A binder to a protein surface has to shield nonpolar side chains from water while finding partners for the charges and backbone groups it buries alongside them. Here that problem was posed to a nanobody by a largely helical site on a DUF4160 domain-containing protein from Pseudomonadota.

Target sequence: MVIVYREYGLSVAIFLNDHEPPHVHVFGDRHAKIGLAGADGRPYLISHYKMKRNDVRRAIAIVNEHQIFLLAKWRDFHG

Starting nanobody: QVQLAESGGGLVQAGGSLRLSCAASGRLDDDYYMGWFRQAPGKERDFVAGIYLPDGSTYYADSVKGRFTITRDNYKNTLYLQMDSLKPEDTAVYYCKGERVPGIFRDSFTVWGQGTLVTVSS

Structure prediction before any mutation:
Amino acid sequence: MVIVYREYGLSVAIFLNDHEPPHVHVFGDRHAKIGLAGADGRPYLISHYKMKRNDVRRAIAIVNEHQIFLLAKWRDFHG
Amino acid sequence: QVQLAESGGGLVQAGGSLRLSCAASGRLDDDYYMGWFRQAPGKERDFVAGIYLPDGSTYYADSVKGRFTITRDNYKNTLYLQMDSLKPEDTAVYYCKGERVPGIFRDSFTVWGQGTLVTVSS
């Protein structure tokens, strides 16, 4: 995996051998998987493992704030 | 610090075209991502299109792919969104956004314009 962004104790990572749809993994004390752009163009929660509600909200907010950057990084790694 | 100002919104018939402009005040470094977002009444702000300024790579939401084109003019420091084959569901306030790529130092930030209204009538 490649960590592409960090903020407020959360790390945003892209896994090099992942598949469509475009998504990132957010690590804090726990882990969440977030789709970068749904059918309506918004980030969406795919799954999480025991992540606190506030950390899930913060993870989605981070992805939304840096959405263009994260989409570009996904394409850099997965073509 | 960069400031963004959108223009070019208005009323247009379905099937028509509009071109939005986003003028940037200040230098757009080679580490900027720029894009267009839109917000329909009562909804959240959704991604429309983006561009990585150094290499010109472009990204589109599925709902606009093939109809919208994002471009830039480096001499005018301006980002454009050409919107063709417009539909009533494209009605929204359109916002220009800049995102600075994180560097060696922690200098990431985002900037938004004030928005421009696009209304597509049936």
């Amino acid at each position: 995996m490649v960590i592409v962004y960090r903020e407020y104790g959360l790390s945003v990572a892209i896994f090099l051998n992942d598949h469509e749809p475009p998504h990132v993994h957010v690590f804090g004390d726990r882990h969440a998987k977030i789709g970068l752009a749904g059918a309506d163009g918004r980030p969406y929660l795919i799954s999480h493992y025991k992540m606190k509600r506030n950390d899930v909200r913060r993870a989605i907010a981070i992805v939304n704030e840096h959405q263009i950057f994260l989409l570009a990084k996904w394409r850099d790694f997965h073509g | 610090q960069v400031q963004l100002a959108e223009s070019g919104g208005g009323l247009v018939q379905a099937g028509g075209s509009l071109r939005l402009s986003c003028a940037a005040s200040g230098r757009l470094d080679d580490d900027y991502y720029m894009g267009w977002f839109r917000q329909a009444p009562g909804k959240e702000r959704d991604f429309v299109a983006g561009i990585y300024l150094p290499d010109g790579s472009t990204y589109y939401a599925d709902s606009v792919k093939g109809r919208f084109t994002i471009t830039r003019d480096n001499y005018k420091n301006t980002l454009y969104l050409q919107m063709d084959s417009l539909k009533p569901e494209d009605t929204a306030v359109y916002y220009c956004k800049g995102e600075r790529v994180p560097g060696i130092f922690r200098d990431s930030f985002t900037v938004w314009g004030q928005g421009t209204l696009v209304t597509v009538s049936s």

All structures and outcomes were computed, and none was tested experimentally. Residues were numbered sequentially along each chain, without an antibody scheme. Each candidate carried substitutions in the best nanobody so far, called the working design.

## Candidate 1: Y33W+M34I+G35F

Three neighbouring CDR1 residues were replaced in the starting nanobody, which had no reliable placement on the target. The candidate came out behind in the prediction. It could not be placed either, so no contacts explained the difference.

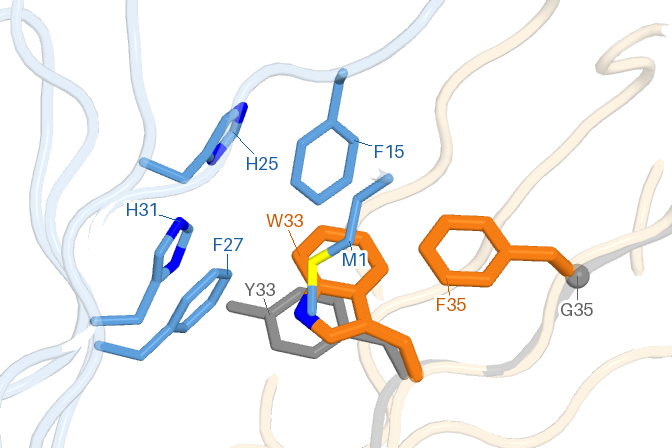
Y33W+G35F near target F15, H25 and F27, with the old binder laid onto the new pose (old side chains gray, new ones orange, target residues blue). Here and below, any dashes link polar atoms that lie close in one sampled model; the text counts only contacts that most of the models share.

## Candidate 2: Y52K+D55N+F109Y

Two CDR2 residues and one in CDR3 were changed, again with no dependable prior contacts. By the model, this candidate was far more likely to bind, and it became the working design. A defined pose appeared, with K52 forming a salt bridge to target D76. Neither N55 nor Y109 made lasting contact, so the charge pair was the likeliest explanation, although it was not isolated.

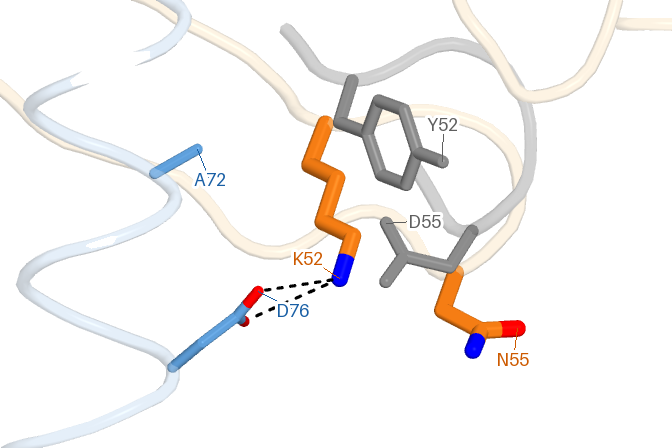
Y52K+D55N with target A72 and D76.

## Candidate 3: K52Y+E99D+P102R+T110S

Binder K52 had paired with target D76, E99 had hydrogen-bonded to the backbone of target Q67, I68 and F69, and T110 to target E65; P102 had no stable partner. The prediction put this candidate far behind, without a credible pose. Removing the salt bridge or shortening the acid's reach could each have been responsible.

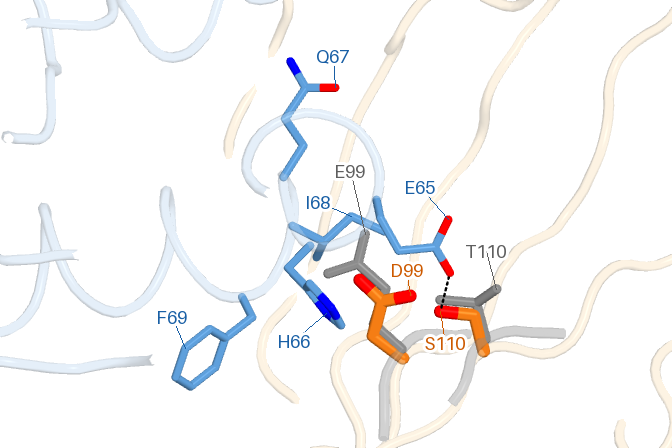
E99D+T110S beside target E65 through F69.

## Candidate 4: G35Q+K52N+Y59W+V101I

Besides the K52 salt bridge, this set altered G35, which grazed target I68; Y59, which lay against target P22, L71 and R75; and V101, which met target Y5 and F69. Binding became much less likely in the model, and placement uncertain. Lost charge pairing and crowding by larger side chains were both plausible causes.

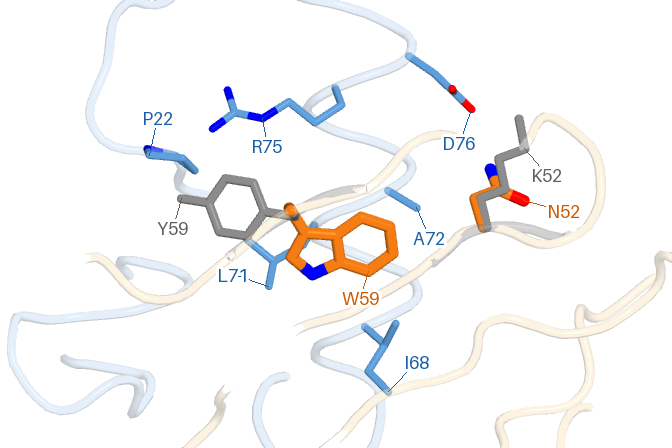
Y59W+K52N laid onto the earlier pose, near target P22, L71, R75 and D76.

## Candidate 5: D31N+K52Y+E99Q

Binder D31 had no regular partner, whereas K52 engaged target D76 and E99 the target backbone. The candidate fell far behind in the prediction and lost its defined pose. Tyrosine could not form the salt bridge, and glutamine accepts hydrogen bonds less strongly than glutamate, so either may have mattered.

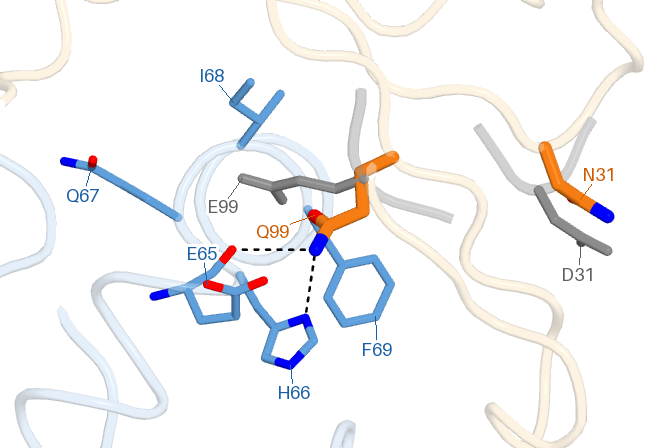
E99Q+D31N with target E65 through F69.

## Candidate 6: F105D

In CDR3, F105 had rested on target strand residues V4 and Y5. With aspartate there, the nanobody was less likely to bind, by the model. D105 made no persistent contact, and the salt bridge between binder E44 and target R42 disappeared. A carboxylate probably suited this nonpolar patch poorly.

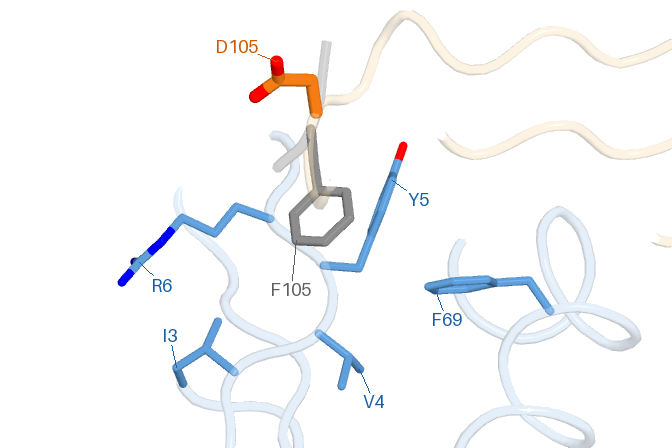
F105D beside target V4, Y5 and R6.

## Candidate 7: Y33M+E99S+S108I

Binder Y33 had covered target I68, F69 and A72, E99 had held the adjacent backbone, and S108 had hydrogen-bonded to target Y5. This combination came out far behind in the prediction, with no trustworthy pose. Serine was probably too short to replace glutamate, though losing the ring at 33 or the hydroxyl at 108 may also have counted.

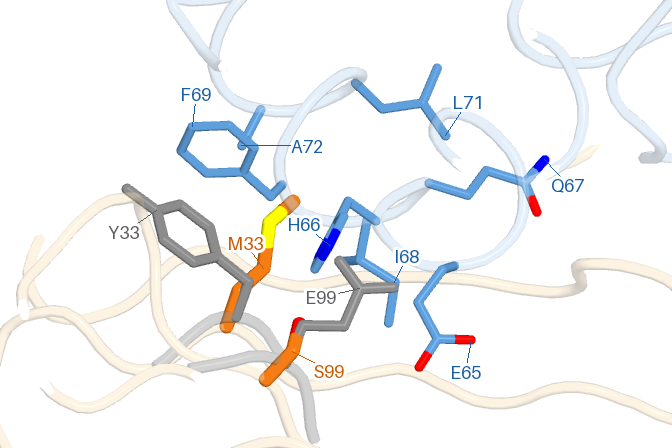
E99S+Y33M laid onto the earlier pose, near target Q67, I68, F69 and A72.

## Candidate 8: Y59R

Only Y59 changed, the CDR2 residue lying against target P22, L71 and R75. The model found binding far less likely and could no longer settle on a placement. Arginine presumably sacrificed aromatic packing while bringing a positive charge close to target R75.

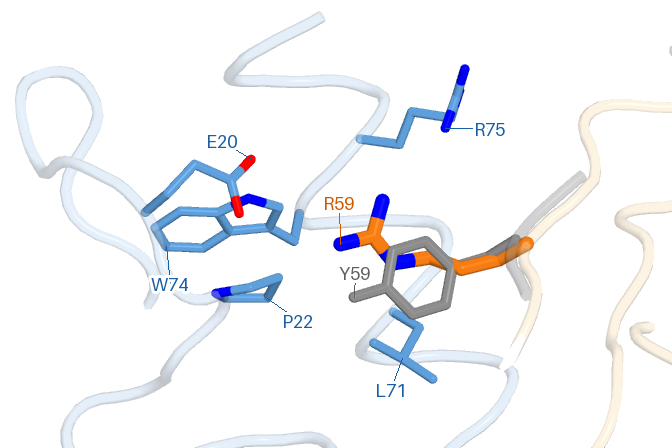
Y59R among target P22, L71, W74 and R75.

## Candidate 9: Y33Q+V101A+S108D

Binder Y33 and V101 had shared target F69, while V101 and S108 both touched target Y5. The result was a large step behind in the prediction, with no reliable pose. Smaller or more polar side chains probably covered these rings poorly, but their separate effects remained unknown.

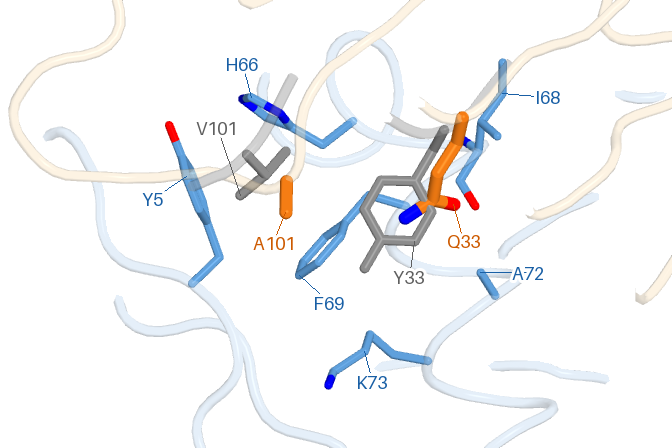
Y33Q+V101A near target Y5, I68, F69 and A72.

## Candidate 10: F105I

Isoleucine replaced the binder ring that lay on target V4 and Y5. The candidate came out level in the prediction and was not retained. I105 had no lasting contact, while binder K97 gained a hydrogen bond to the backbone of target N64. The ring thus seemed dispensable, suggesting that F105D had suffered more from added charge than from lost packing.

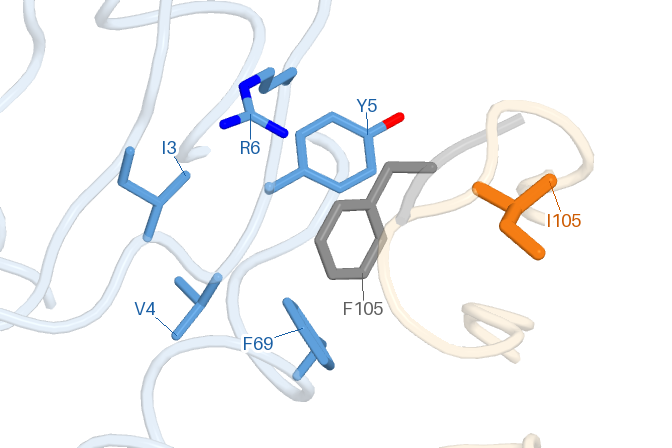
F105I beside target V4, Y5 and R6.

## Candidate 11: G56D+E99S+F105Y+T110S

Binder G56 had no stable contact, E99 held the target backbone, F105 met target V4 and Y5, and T110 bonded to target E65. By the model, the candidate was much less likely to bind. The pose shifted, bringing binder P102 onto target Y5, H66 and F69 as V101 and S108 left target Y5. S110 kept its hydrogen bond, but S99 and Y105 were disengaged. Loss of the glutamate anchor was again a plausible cause.

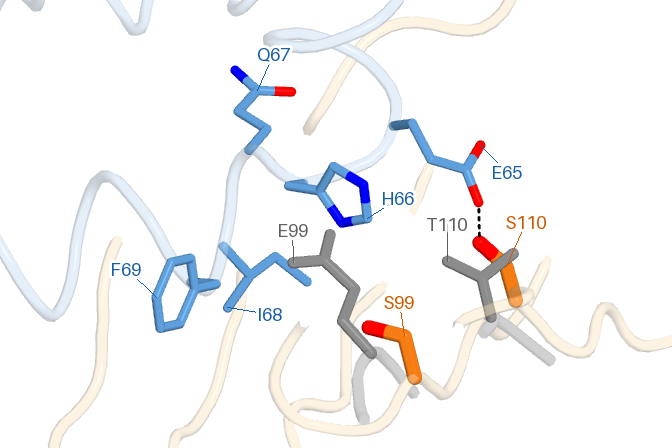
E99S+T110S beside target E65 through F69.

## Candidate 12: D31N

This substitution neutralized a CDR1 aspartate with no regular target partner. It came out ahead in the prediction and entered the working design. N31 also lacked a partner, but binder K97 gained a hydrogen bond to the backbone of target N64. That bond had accompanied F105I without benefit, so it was an incomplete explanation. The result did suggest that candidate 5 had suffered from its other substitutions.

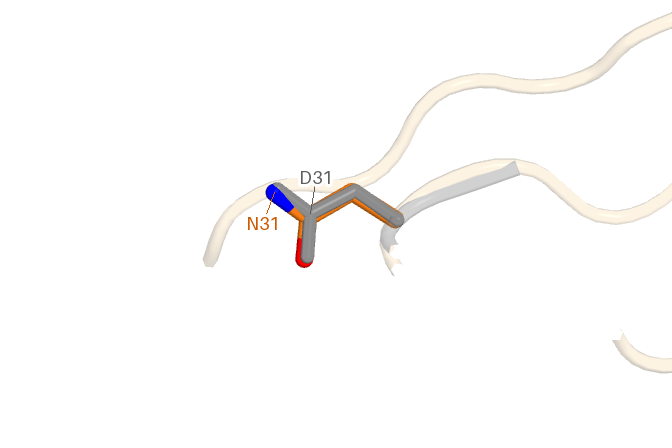
D31N, with no target residue near enough to draw.

## Candidate 13: P102S

Serine replaced a CDR3 proline that had no persistent contact. The modelled likelihood of binding was essentially unchanged, and the working design stood. S102 found no partner; binder F105 picked up packing on target V4 and Y5, perhaps offsetting the loss of the salt bridge from binder E44 to target R42.

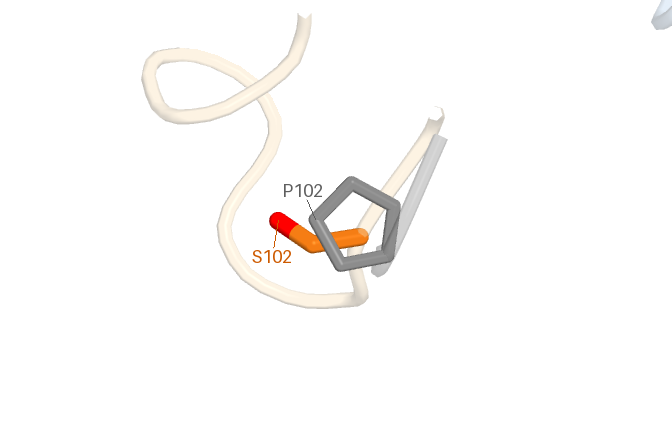
P102S, with no target residue in range.

## Candidate 14: D107P

Binder D107, also in CDR3, had made no sustained contact. Proline there left the candidate far behind in the prediction. P107 gained no partner, and binder V101 lost target Y5, although a like-charge approach between binder D46 and target D40 also vanished. Proline's restricted backbone may have distorted the loop.

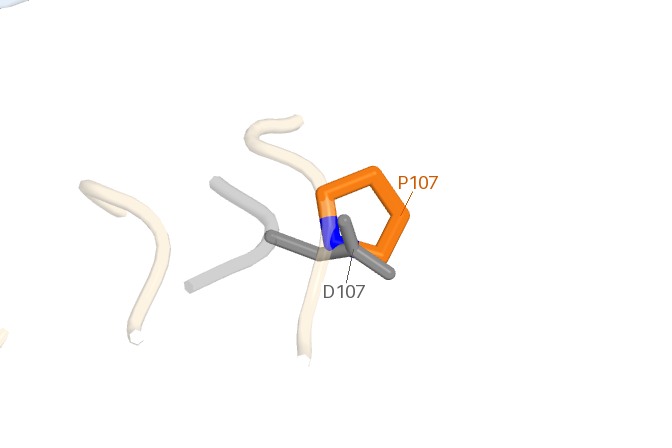
D107P, with no target residue close enough to show.

## Candidate 15: D30S+Y32W+P54G+P102S

These positions spanned all three CDRs, and none had consistently touched the target. The candidate was more likely to bind, by the model, and became the working design. The new residues made no stable contacts either. Binder F105 gained packing on target V4 and Y5, while E44 lost its salt bridge to target R42 and K97 its packing on target I68. The contacts did not explain the gain, which may have reflected altered loop shape; P102S alone had been neutral.

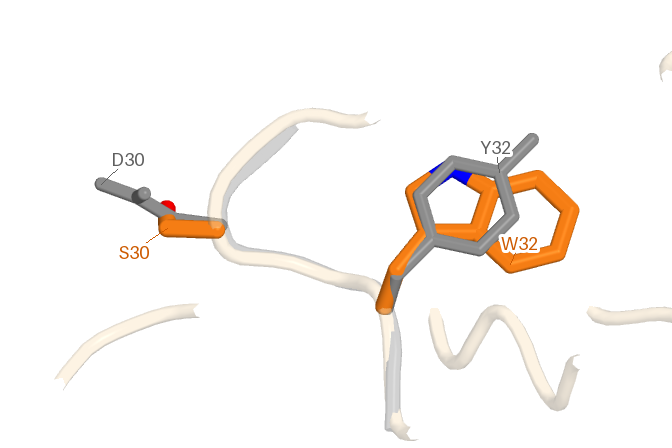
D30S+Y32W, with no target residue near enough to draw.

## Candidate 16: Y33W+M34F+T110D

Binder Y33 had covered target I68, F69 and A72, M34 had brushed target I68, and T110 had bonded to target E65. The prediction placed this candidate far behind, its pose unresolved. Larger rings may have crowded the helix, and D110 may have repelled target E65.

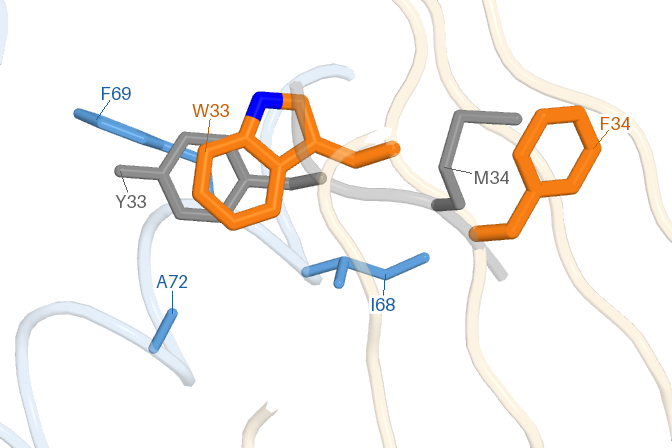
Y33W+M34F near target I68, F69 and A72.

## What the predictions favored

Candidate 15 was the best overall, carrying D30S+D31N+Y32W+Y52K+P54G+D55N+P102S+F109Y. By the model it was far more likely to bind than the starting nanobody, though its interface was predicted with only moderate confidence.

Final sequence: QVQLAESGGGLVQAGGSLRLSCAASGRLDSNWYMGWFRQAPGKERDFVAGIKLGNGSTYYADSVKGRFTITRDNYKNTLYLQMDSLKPEDTAVYYCKGERVSGIFRDSYTVWGQGTLVTVSS

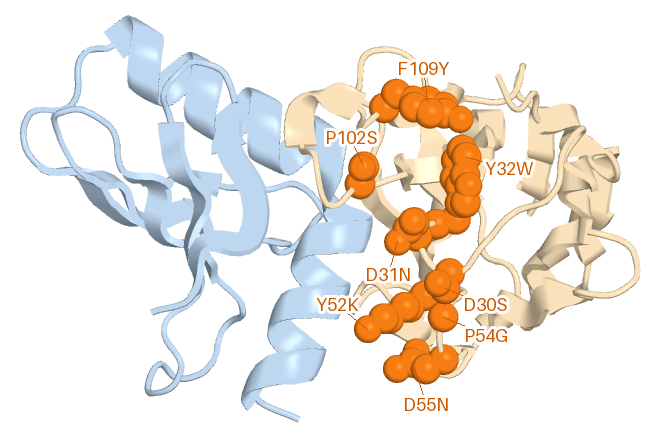
The final complex, with the target pale blue, the binder pale orange and side chains that differ from the start as orange spheres.

The predictions favored nonpolar cover for the target's helical face and neighbouring strand. Binder Y33 lay over target I68, F69 and A72, Y59 against target A72 and R75, and V101 against target Y5 and F69. Binder F105 and S108 also met target Y5, and isoleucine was tolerated at 105. The framework, never varied, added F37 and F47 on target I68 and a salt bridge from D46 to target R42.

Around this patch, the predictions favored matched polar groups on the binder: lysine at 52 for target D76, glutamate at 99 for the backbone of target Q67 through F69, lysine at 97 for the backbone of target N64 and E65, and a hydroxyl at 110 for target E65. These preferences were inferred from contacts and combined substitutions, as none of these positions was changed alone.

The clearest things to avoid were arginine at binder position 59, proline at 107 and, less severely, aspartate at 105. Every candidate that replaced binder Y33, K52, E99, V101 or T110 also came out behind. Once a pose was established, the predicted gains came from keeping those residues and varying loop positions outside the direct contacts.